Engineer: The target is ATP synthase subunit delta from Saprospira grandis, and the binder is a designed 88-residue miniprotein.

Target sequence: MSISRIAARYAQSLFDLAQQEQALDQIHEDVKSIEQVVELPDFEAVMRNPLISTEKKENIFEAVFKGKIHPLALNTLMVMAEHKRERYLSAFCHFFHNLYTEYKEVSIVKLTTATAVSQAAIDNILAGFQEKGLIKKDIELEVAVDPSLVAGFVLEFNDKVYNASVAQKLSELRTKFSQNLYTKNI

Starting binder: DDDDEEEEDEEDEEIFNDFVDIFINTVEKLKEKREKGASKKELKKQALRVIVIIIIAIVLANDPKLVERAQKLFKENAPILEKVLKEQ

Structure prediction before any mutation:
């Protein structure tokens, strides 16, 4: 099993538990603190030393982190040491940060409409994207109104923009019309 | 009369002494960086390293006398660590 798959499994497990316990933001900050410690050269040297027992490595985790990070995060470190996976702690932190970033990007959706619309209309628009797997069912929605769209909507998620506005269609038609005027003499 | 247990105790004490030397050097670097006006962020990173090193030394110690020595070193240097960590 590759190093990336091992670290990713631990990161995914903590991420799922953090969501279940509604502690994702807190645990994300705790993983930042863990990263600062586990990337210290002296700490890394201890974790790589085969003469230092698993029990002593677990005692180090407890002495450094107990009472300072969420118990779920601390327990994950203990499990990694028990399974001889403490050398992957830095990779674990990086995978957790990636999961958190991806979650926030997919979970944050901005819908801009030409006019104020009902919640039912909003839900219907979002349901189409959720059914296609483009956005998650659990999202943080920002709604704005911009009359310059004329009609329709713009949806922004994952650094993508889906523009279904009349303003966009009119712009596309103007460009096509201008091109036809210039090419008729060729 | 000297057994493998005595040799292991000497190796453990050598590892402990290595971490004590690292601790002392790291504290001196913290003081030097503070005098040179290093950023608060840099000083906090160095203070964290000092704390982690002494915790490691305490956990690795297999003798109450070594633990007491490490705790004394930490107590003697706690004031500068507290100043650095509280300056935010």
């Amino acid at each position: 099993m590759s190093i990336s798959r091992i670290a990713a499994r631990y990161a995914q497990s903590l991420f799922d538990l953090a969501q279940q316990e509604q502690a994702l933001d807190q645990i994300h900050e705790d993983v930042k603190s863990i990263e600062q410690v586990v990337e210290l050269p002296d700490f890394e040297a201890v974790m790589r030393n085969p003469l230092i027992s698993t029990e002593k490595k677990e005692n180090i985790f407890e002495a450094v982190f107990k009472g300072k990070i969420h118990p779920l995060a601390l327990n994950t470190l203990m499990v990694m040491a028990e399974h001889k996976r403490e050398r992957y702690l830095s990779a674990f932190c990086h995978f957790f940060h990636n999961l958190y970033t991806e979650y926030k990007e997919v979970s944050i959706v901005k819908l801009t409409t030409a006019t104020a619309v009902s919640q039912a209309a909003i839900d219907n628009i979002l349901a189409g994207f959720q059914e296609k797997g483009l956005i998650k069912k659990d999202i943080e929605l920002e709604v704005a109104v911009d009359p310059s769209l004329v009609a329709g909507f713009v949806l922004e998620f994952n650094d993508k923009v889906y523009n279904a506005s009349v303003a966009q269609k009119l712009s596309e038609l103007r460009t096509k019309f201008s091109q036809n005027l210039y090419t008729k003499n060729i | 009369d000297d057994d493998d247990e005595e040799e292991e105790d000497e190796e453990d004490e050598e590892i402990f002494n290595d971490f004590v030397d690292i601790f002392i050097n790291t504290v001196e670097k913290l003081k030097e960086k503070r005098e040179k006006g290093a950023s608060k962020k840099e000083l906090k990173k160095q203070a964290l390293r000092v704390i982690v090193i002494i915790i490691i030394a305490i956990v690795l110690a297999n003798d109450p006398k070594l633990v007491e020595r490490a705790q004394k070193l930490f107590k003697e240097n706690a004031p500068i660590l507290e100043k650095v960590l509280k300056e935010q």

Analyst: The structures here are computed, and so are the outcomes: every effect is read from a prediction model's score for the interface, and no experiment has confirmed any of them.

Engineer: Step 1 makes two mutations on the binder's helix 2, I55W and L60D. I55 lies against the target's A63 and V64, and L60 against its I52 and K56. Should this pair be avoided?

Analyst: Yes, predicted binding drops sharply, and the working design stays as it was. The model no longer places the binder with confidence, so there are no new contacts to read. A likely reason is that L60D puts a charge where a greasy side chain met I52, while I55W adds a lot of bulk. The two come together, so neither can be blamed alone.

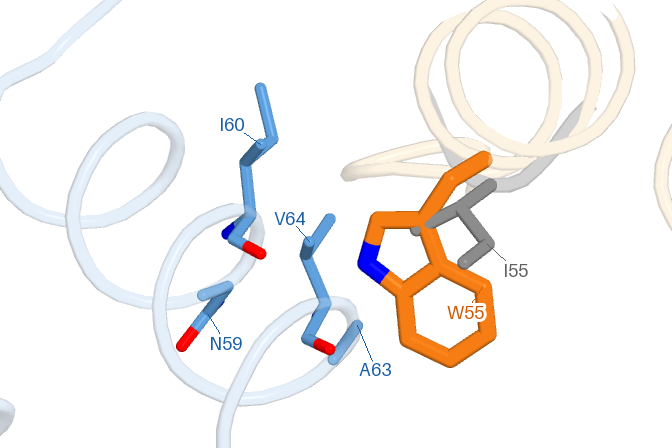
I55W laid onto the earlier design's pose, with the old side chain gray, the new one orange and the target's N59, I60, A63 and V64 blue. Each close-up shows one of several predicted models, with close polar atoms joined by dashes; the discussion ignores those that don't recur across predictions.

Engineer: Step 2 is a single mutation on helix 1, I22Y. I22 only grazes the target's D42. Does predicted binding survive it intact?

Analyst: No, it is predicted to weaken by a large margin, so I22 is kept. Again the model finds no pose it trusts. I22 makes so little contact that its loss can't explain the damage. The larger, more polar tyrosine may simply not fit there, but that is a guess.

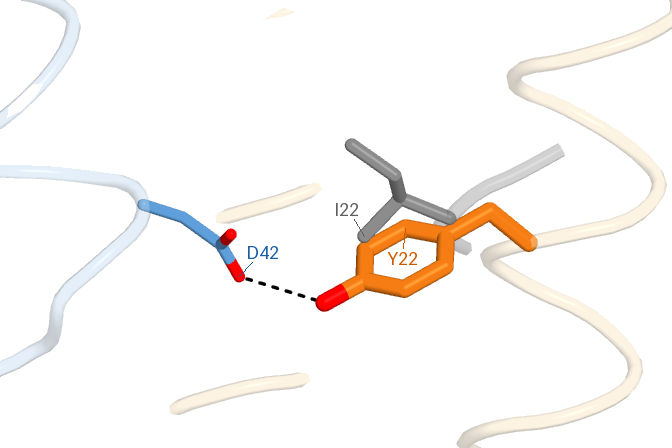
I22Y on the binder, shown with the target's D42.

Engineer: Step 3 is V59T, on helix 2. V59 nestles among the target's K56, N59 and I60. Does the swap improve predicted binding to the target?

Analyst: No, the prediction is plainly worse, and V59 stays. T59 still meets N59 and I60 but loses K56. Elsewhere, the binder's F19 and I22 now touch D42, while its V52 lets go of F43. Threonine is close to valine in size but more polar, so the likely cost is a weaker greasy contact.

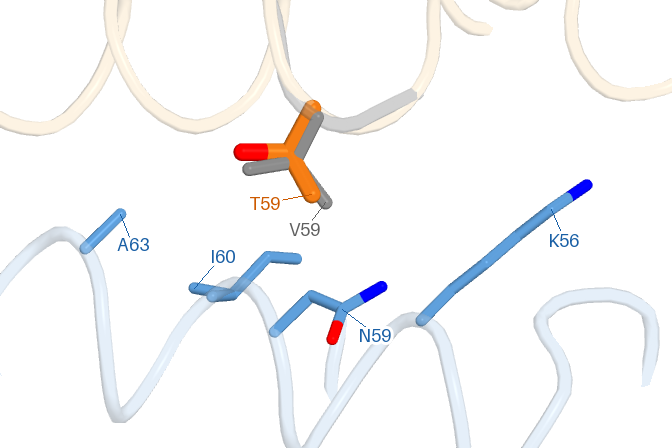
V59T on the binder, with the target's K56, N59, I60 and A63.

Engineer: Step 4 returns to that position with V59Y and adds I56N, about one helical turn earlier. I56 sits against the target's F43, V46 and I60, and V59 has the contacts we just covered. Does the pair weaken the predicted interaction between the binder and the target?

Analyst: Yes, it is predicted to weaken it severely, and neither mutation is carried forward. No reliable pose remains. I56N places a polar amide against three hydrophobic target residues, which probably hurts, and V59Y brings in a much larger side chain. Their shares can't be separated.

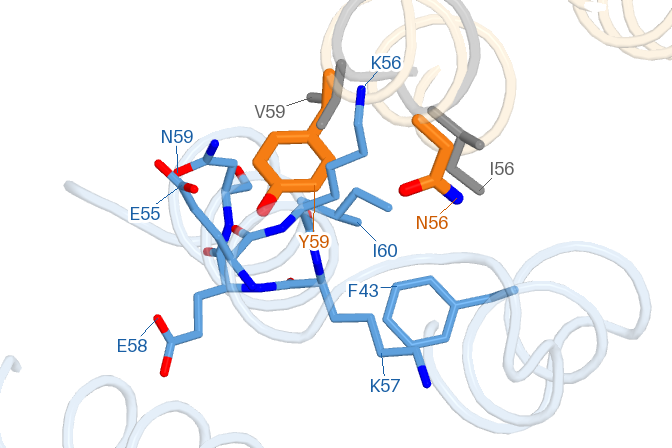
I56N and V59Y laid onto the earlier design's pose, with the target's F43, E55, K56, K57, E58, N59 and I60.

Engineer: Step 5 pairs E11I on helix 1 with K45Y near the start of helix 2. Neither E11 nor K45 has a steady contact with the target. Rate the pair: helps, hurts, or neutral?

Analyst: Helps, and by a large predicted margin, so both mutations join the working design. I11 now rests on the target's L51, and Y45 covers L40. The binder's L48 also reaches L40, and F19 reaches D42. The likely gain is that two charged side chains with nothing to do give way to ones that can bury against hydrophobic residues. Which matters more isn't shown here.

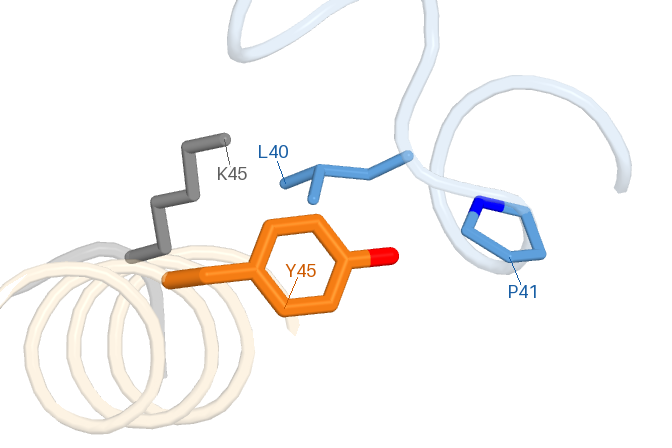
K45Y on the binder, with the target's L40 and P41.

Engineer: Step 6 changes the new tyrosine, Y45G, together with I56A. Y45 covers the target's L40, and I56 meets F43, V46 and I60. Is this variant expected to bind less well than the working design?

Analyst: Yes, the model predicts much poorer binding, and Y45 and I56 both stay. It can't settle on a pose. Both mutations strip away hydrophobic surface, and glycine also tends to loosen a helix, so either could be responsible.

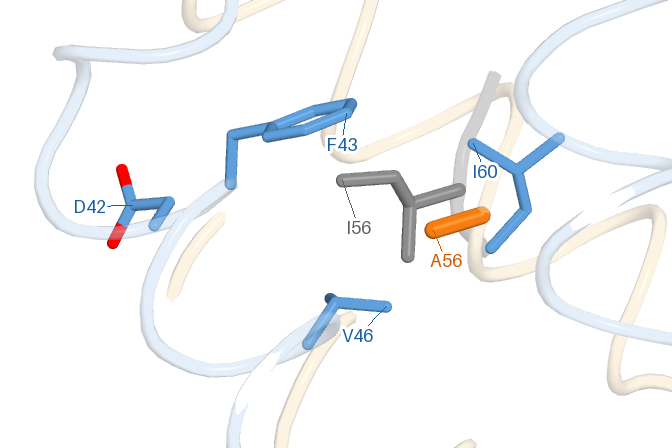
I56A on the binder, with the target's D42, F43, V46 and I60.

Engineer: Step 7 is T26N with R34H, both toward the later part of helix 1. Neither T26 nor R34 steadily touches the target. Should they be avoided?

Analyst: No, together they are predicted to improve binding, and both are carried forward. The contacts explain little of it. N26 only brushes D42, H34 touches nothing on the target, and the binder's R49 picks up P41. The gain belongs to the pair, and its cause stays open.

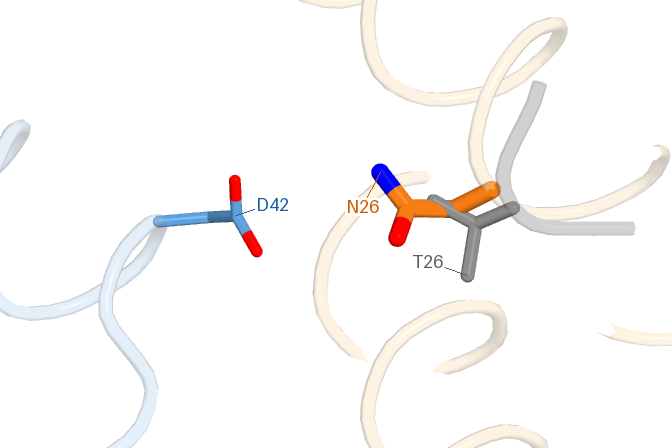
T26N on the binder, with the target's D42.

Engineer: Step 8 combines I11V on helix 1 with R49L on helix 2. I11 rests on the target's L51. R49 lies along L40, P41 and D42 and forms a salt bridge with D42. Does predicted binding survive intact?

Analyst: No, a large loss is predicted, and the working design is unchanged. V11 keeps its contact with L51, but L49 holds only L40. The salt bridge goes because leucine has no charge to offer D42. That makes R49L the likelier culprit, though the pair doesn't prove it.

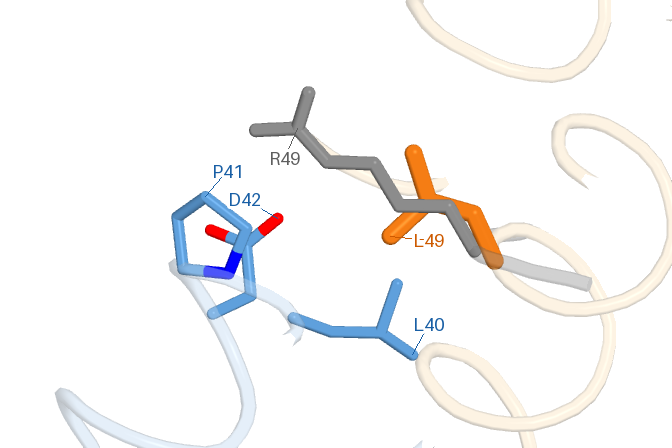
R49L on the binder, with the target's L40, P41 and D42.

Engineer: Step 9 tries R49K, which keeps the positive charge, alongside E8S. E8, near the start of the binder, has no steady target contact. Do these improve predicted binding to the target?

Analyst: No, they are predicted to make it worse, so R49 and E8 remain. K49 touches only L40, and the model shows no salt bridge to D42, even though lysine could form one in principle. S8 meets nothing on the target, and L60 gains I52. The lost contacts at position 49 are the likelier cause.

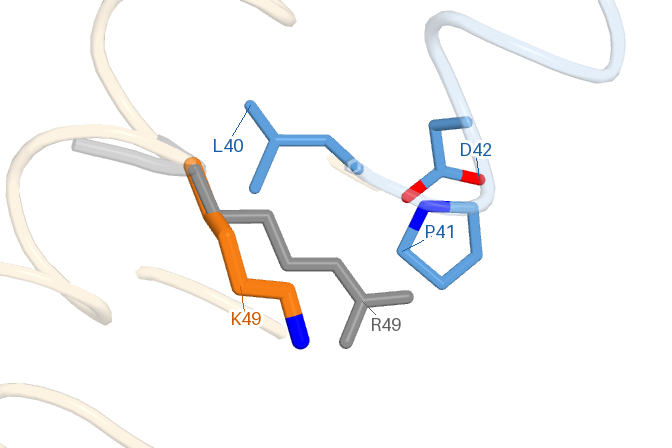
R49K on the binder, with the target's L40, P41 and D42.

Engineer: Step 10 goes back to position 56 with I56L and adds D12S on helix 1. I56 sits on the target's F43, V46 and I60, while D12 just grazes K56. Does the pair weaken the predicted interaction?

Analyst: No, the interaction is predicted to be essentially unaffected, and the working design stays as it is. L56 keeps all three contacts and adds D42, as a side chain equally large and greasy might. S12 loses K56. L60 gains I52, but I11, I15 and F19 lose their contacts with L51, I52 and D42. Those shifts may offset one another.

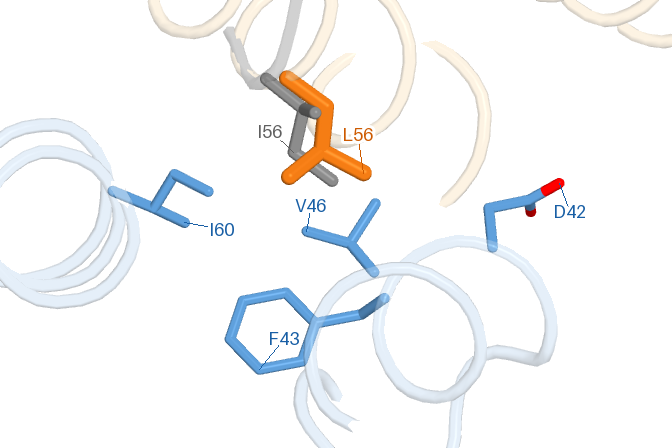
I56L on the binder, with the target's D42, F43, V46 and I60.

Engineer: Step 11 is L48S with V52I, one turn apart on helix 2. L48 covers the target's Q36, and V52 lies on V37 and L40. Rate the pair: helps, hurts, or neutral?

Analyst: Hurts, with a large predicted loss, and both original residues stay. I52 actually gains, touching V37, L40, F43 and V64. S48, however, leaves Q36 and only skims L40, and R49 lets go of D42 as a packing partner. Trading leucine for a small polar serine is the more plausible fault, but the two aren't tested apart.

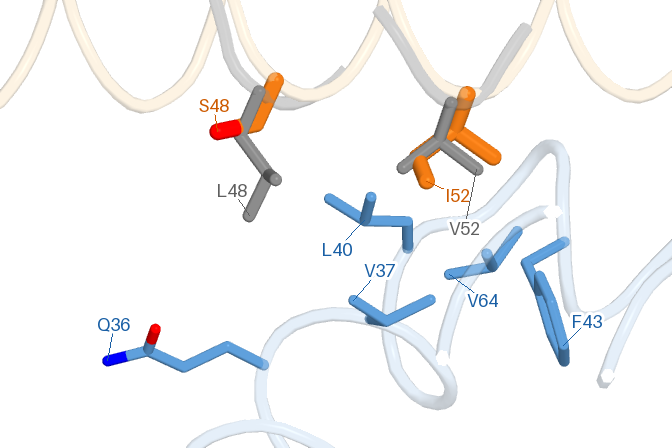
L48S and V52I on the binder, with the target's Q36, V37, L40, F43 and V64.

Engineer: Step 12 is I56V with D12E. I56 still meets the target's F43, V46 and I60, and D12 still grazes K56. Is this variant expected to bind the target less well than the working design?

Analyst: Yes, the prediction is for a plain loss of binding, and neither mutation is kept. V56 reaches only I60, probably because valine is shorter than isoleucine. E12 grazes K56 just as D12 did. R49 stops packing on D42, while L60 gains I52.

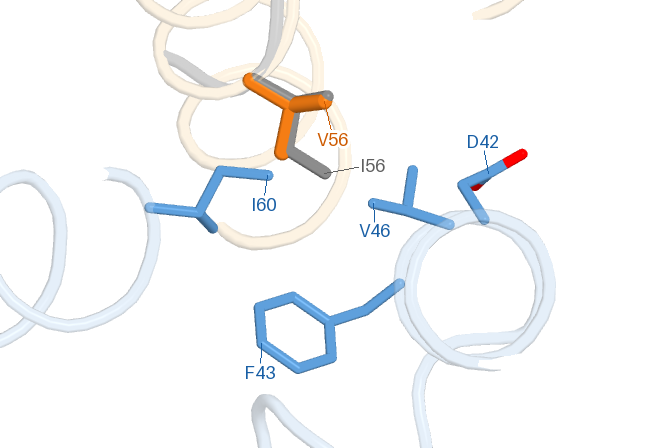
I56V on the binder, with the target's D42, F43, V46 and I60.

Engineer: Step 13 is R49N with N62K. R49 contacts the target's L40 and P41 and is salt-bridged to D42. N62, in the loop after helix 2, lightly touches K56. Should the pair be avoided?

Analyst: Yes, predicted binding falls steeply, and the working design stands. No confident placement survives. R49N removes the charge that answers D42, and N62K sets a positive charge near the positive K56. Both look unfavorable, and this step can't rank them.

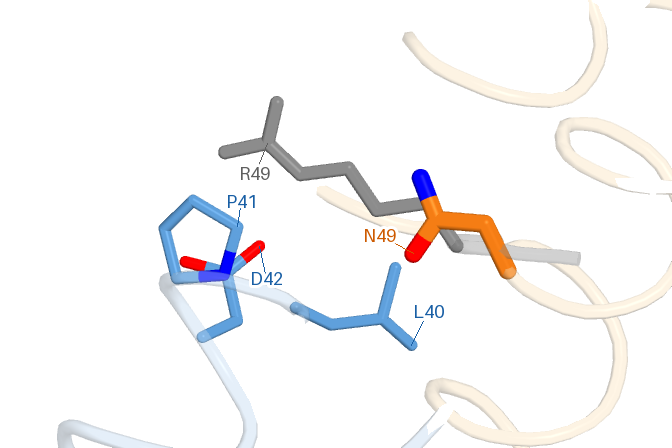
R49N on the binder, with the target's L40, P41 and D42.

Engineer: Step 14 is I11S alone. I11 rests on the target's L51. Does predicted binding survive intact?

Analyst: Yes, roughly intact by prediction, though with no gain, so I11 stays. S11 has only a faint touch on L51, and L60 picks up I52. The contact with L51 apparently contributes little. It also suggests that the large gain in step 5 didn't hinge on isoleucine at position 11.

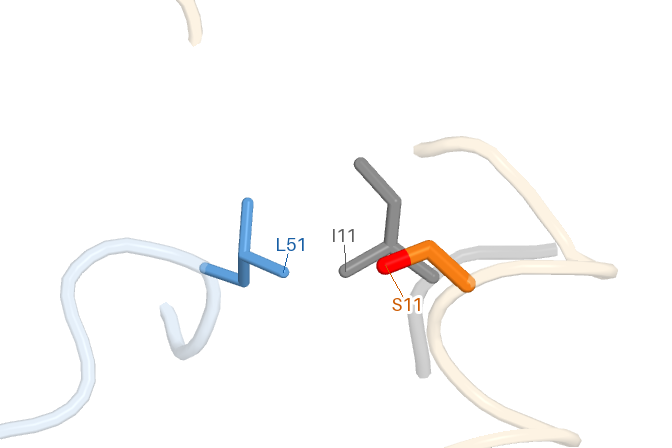
I11S on the binder, with the target's L51.

Engineer: Step 15 pairs L48I with R49Q. L48 covers the target's Q36, and R49 has its contacts with L40, P41 and D42, salt bridge included. Does this improve predicted binding to the target?

Analyst: No, it is predicted to be far worse, and both original residues are kept. I48 only skims Q36 and V37, and Q49 keeps L40 alone. Glutamine is polar but uncharged, so it can't replace the salt bridge. L48I may add to the loss.

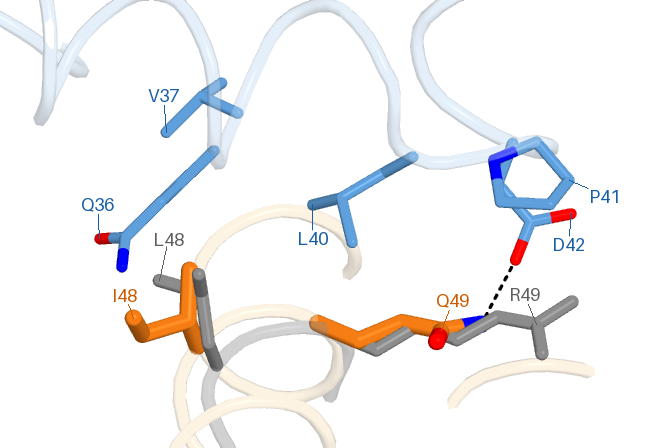
L48I and R49Q on the binder, with the target's Q36, V37, L40, P41 and D42.

Engineer: Step 16 is I15Y on helix 1 with I55S on helix 2. I15 rests on the target's I52, and I55 on A63 and V64. Does the pair weaken the predicted interaction?

Analyst: No, the predicted change is negligible, and the working design is retained. Y15 keeps I52 and adds a hydrogen bond to the target's N49, while S55 barely reaches V64. The binder's D9 gains the target's S53 and K56, and its E10 gains L51, but F19 and R49 stop packing on D42. Gains at one end may be paying for losses at the other.

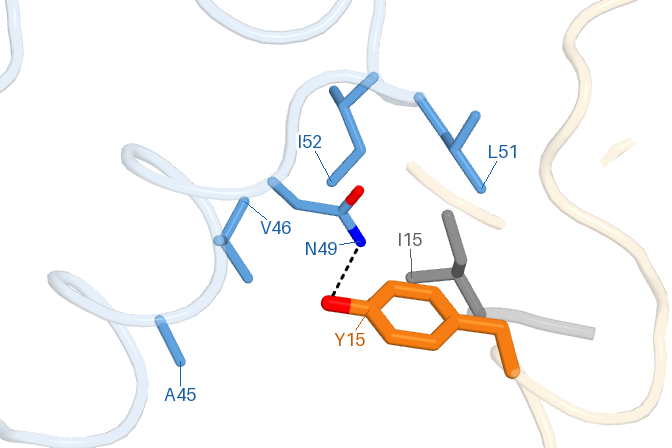
I15Y on the binder, with the target's A45, V46, N49, L51 and I52.

Engineer: Step 17 is I53T alone, on helix 2. I53 lies against the target's D42. Rate it: helps, hurts, or neutral?

Analyst: Helps, by a plain predicted margin, and T53 enters the working design. It still sits against D42. I22 joins it there and L60 gains I52, while F19 and R49 give up their packing on D42. A polar side chain probably suits a charged neighbor better than a greasy one does.

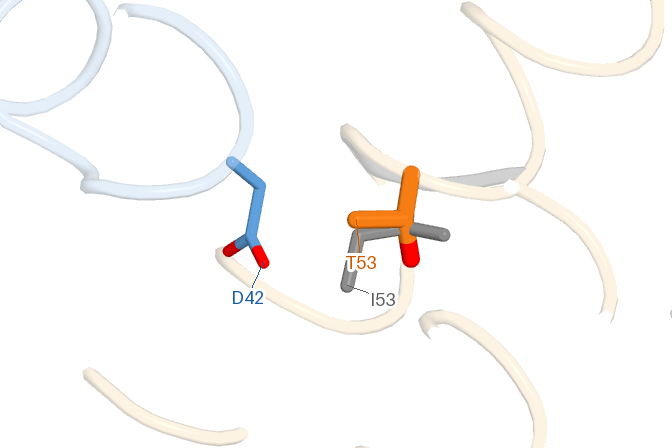
I53T on the binder, with the target's D42.

Engineer: Step 18 is F19Y on helix 1 with L60M on helix 2. F19 sits on the target's V46, and L60 on I52. Is this variant expected to bind less well than the working design?

Analyst: No, better binding is predicted, and both mutations are kept. Y19 leaves V46 for D42, where its side chain hydrogen-bonds to the backbone. M60 holds I52 and adds K56. V52 regains F43, and N62 now hydrogen-bonds to K56. Tyrosine's added hydroxyl makes the new bond possible, but the gain belongs to the pair.

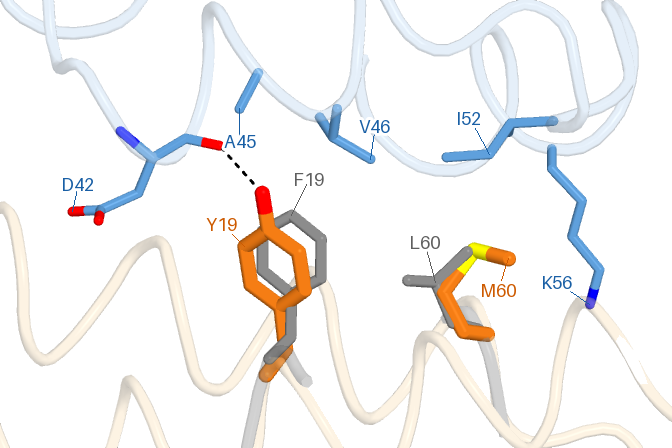
F19Y and L60M on the binder, with the target's D42, A45, V46, I52 and K56.

Engineer: Where does that leave the design?

Analyst: The step 18 variant is the best overall, and it is predicted to bind far better than the start. It carries E11I, F19Y, T26N, R34H, K45Y, I53T and L60M.

Final binder: DDDDEEEEDEIDEEIFNDYVDIFINNVEKLKEKHEKGASKKELKYQALRVIVTIIIAIVMANDPKLVERAQKLFKENAPILEKVLKEQ

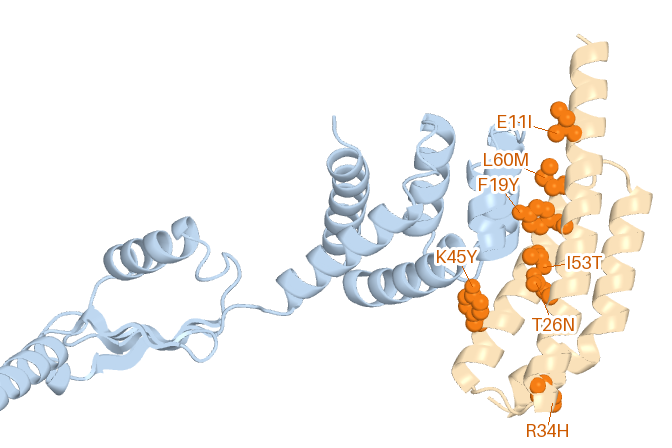
The whole final complex, with the target pale blue, the binder pale orange and the side chains that differ from the start as orange spheres.

Engineer: What does this target want from a binder?

Analyst: The predictions favor a helix 2 with a greasy face and a few well-placed polar groups. Position 56 needs a large aliphatic side chain against F43, V46 and I60: leucine does about as well as isoleucine, while the variants with valine, alanine or asparagine all lose ground. Position 59 favors valine, since threonine, tried alone, is predicted to cost binding. L48 covers Q36, V37 and L40, and both variants that replace it fare badly, though always with a second mutation. Y45 adds cover over L40, and its arrival coincides with a large predicted gain.

D42 calls for different chemistry. Arginine at position 49 is the choice to keep: leucine, lysine, asparagine and glutamine all come out worse, each in a pair, and wherever a pose survives, the salt bridge is gone. Threonine at 53 is the clearest polar improvement, because it was tested alone. Tyrosine at 19 also looks good beside D42, and methionine at 60 suits I52 and K56, but those two arrived together.

Some positions are forgiving. Serine at 11 costs little, and serine at 55 is tolerated alongside I15Y. The things to avoid are tyrosine at 22, polar or shortened side chains at 56, and loss of the arginine at 49. A charge at 60 and extra bulk at 55 or 59 are also suspect, though they were seen only in combination.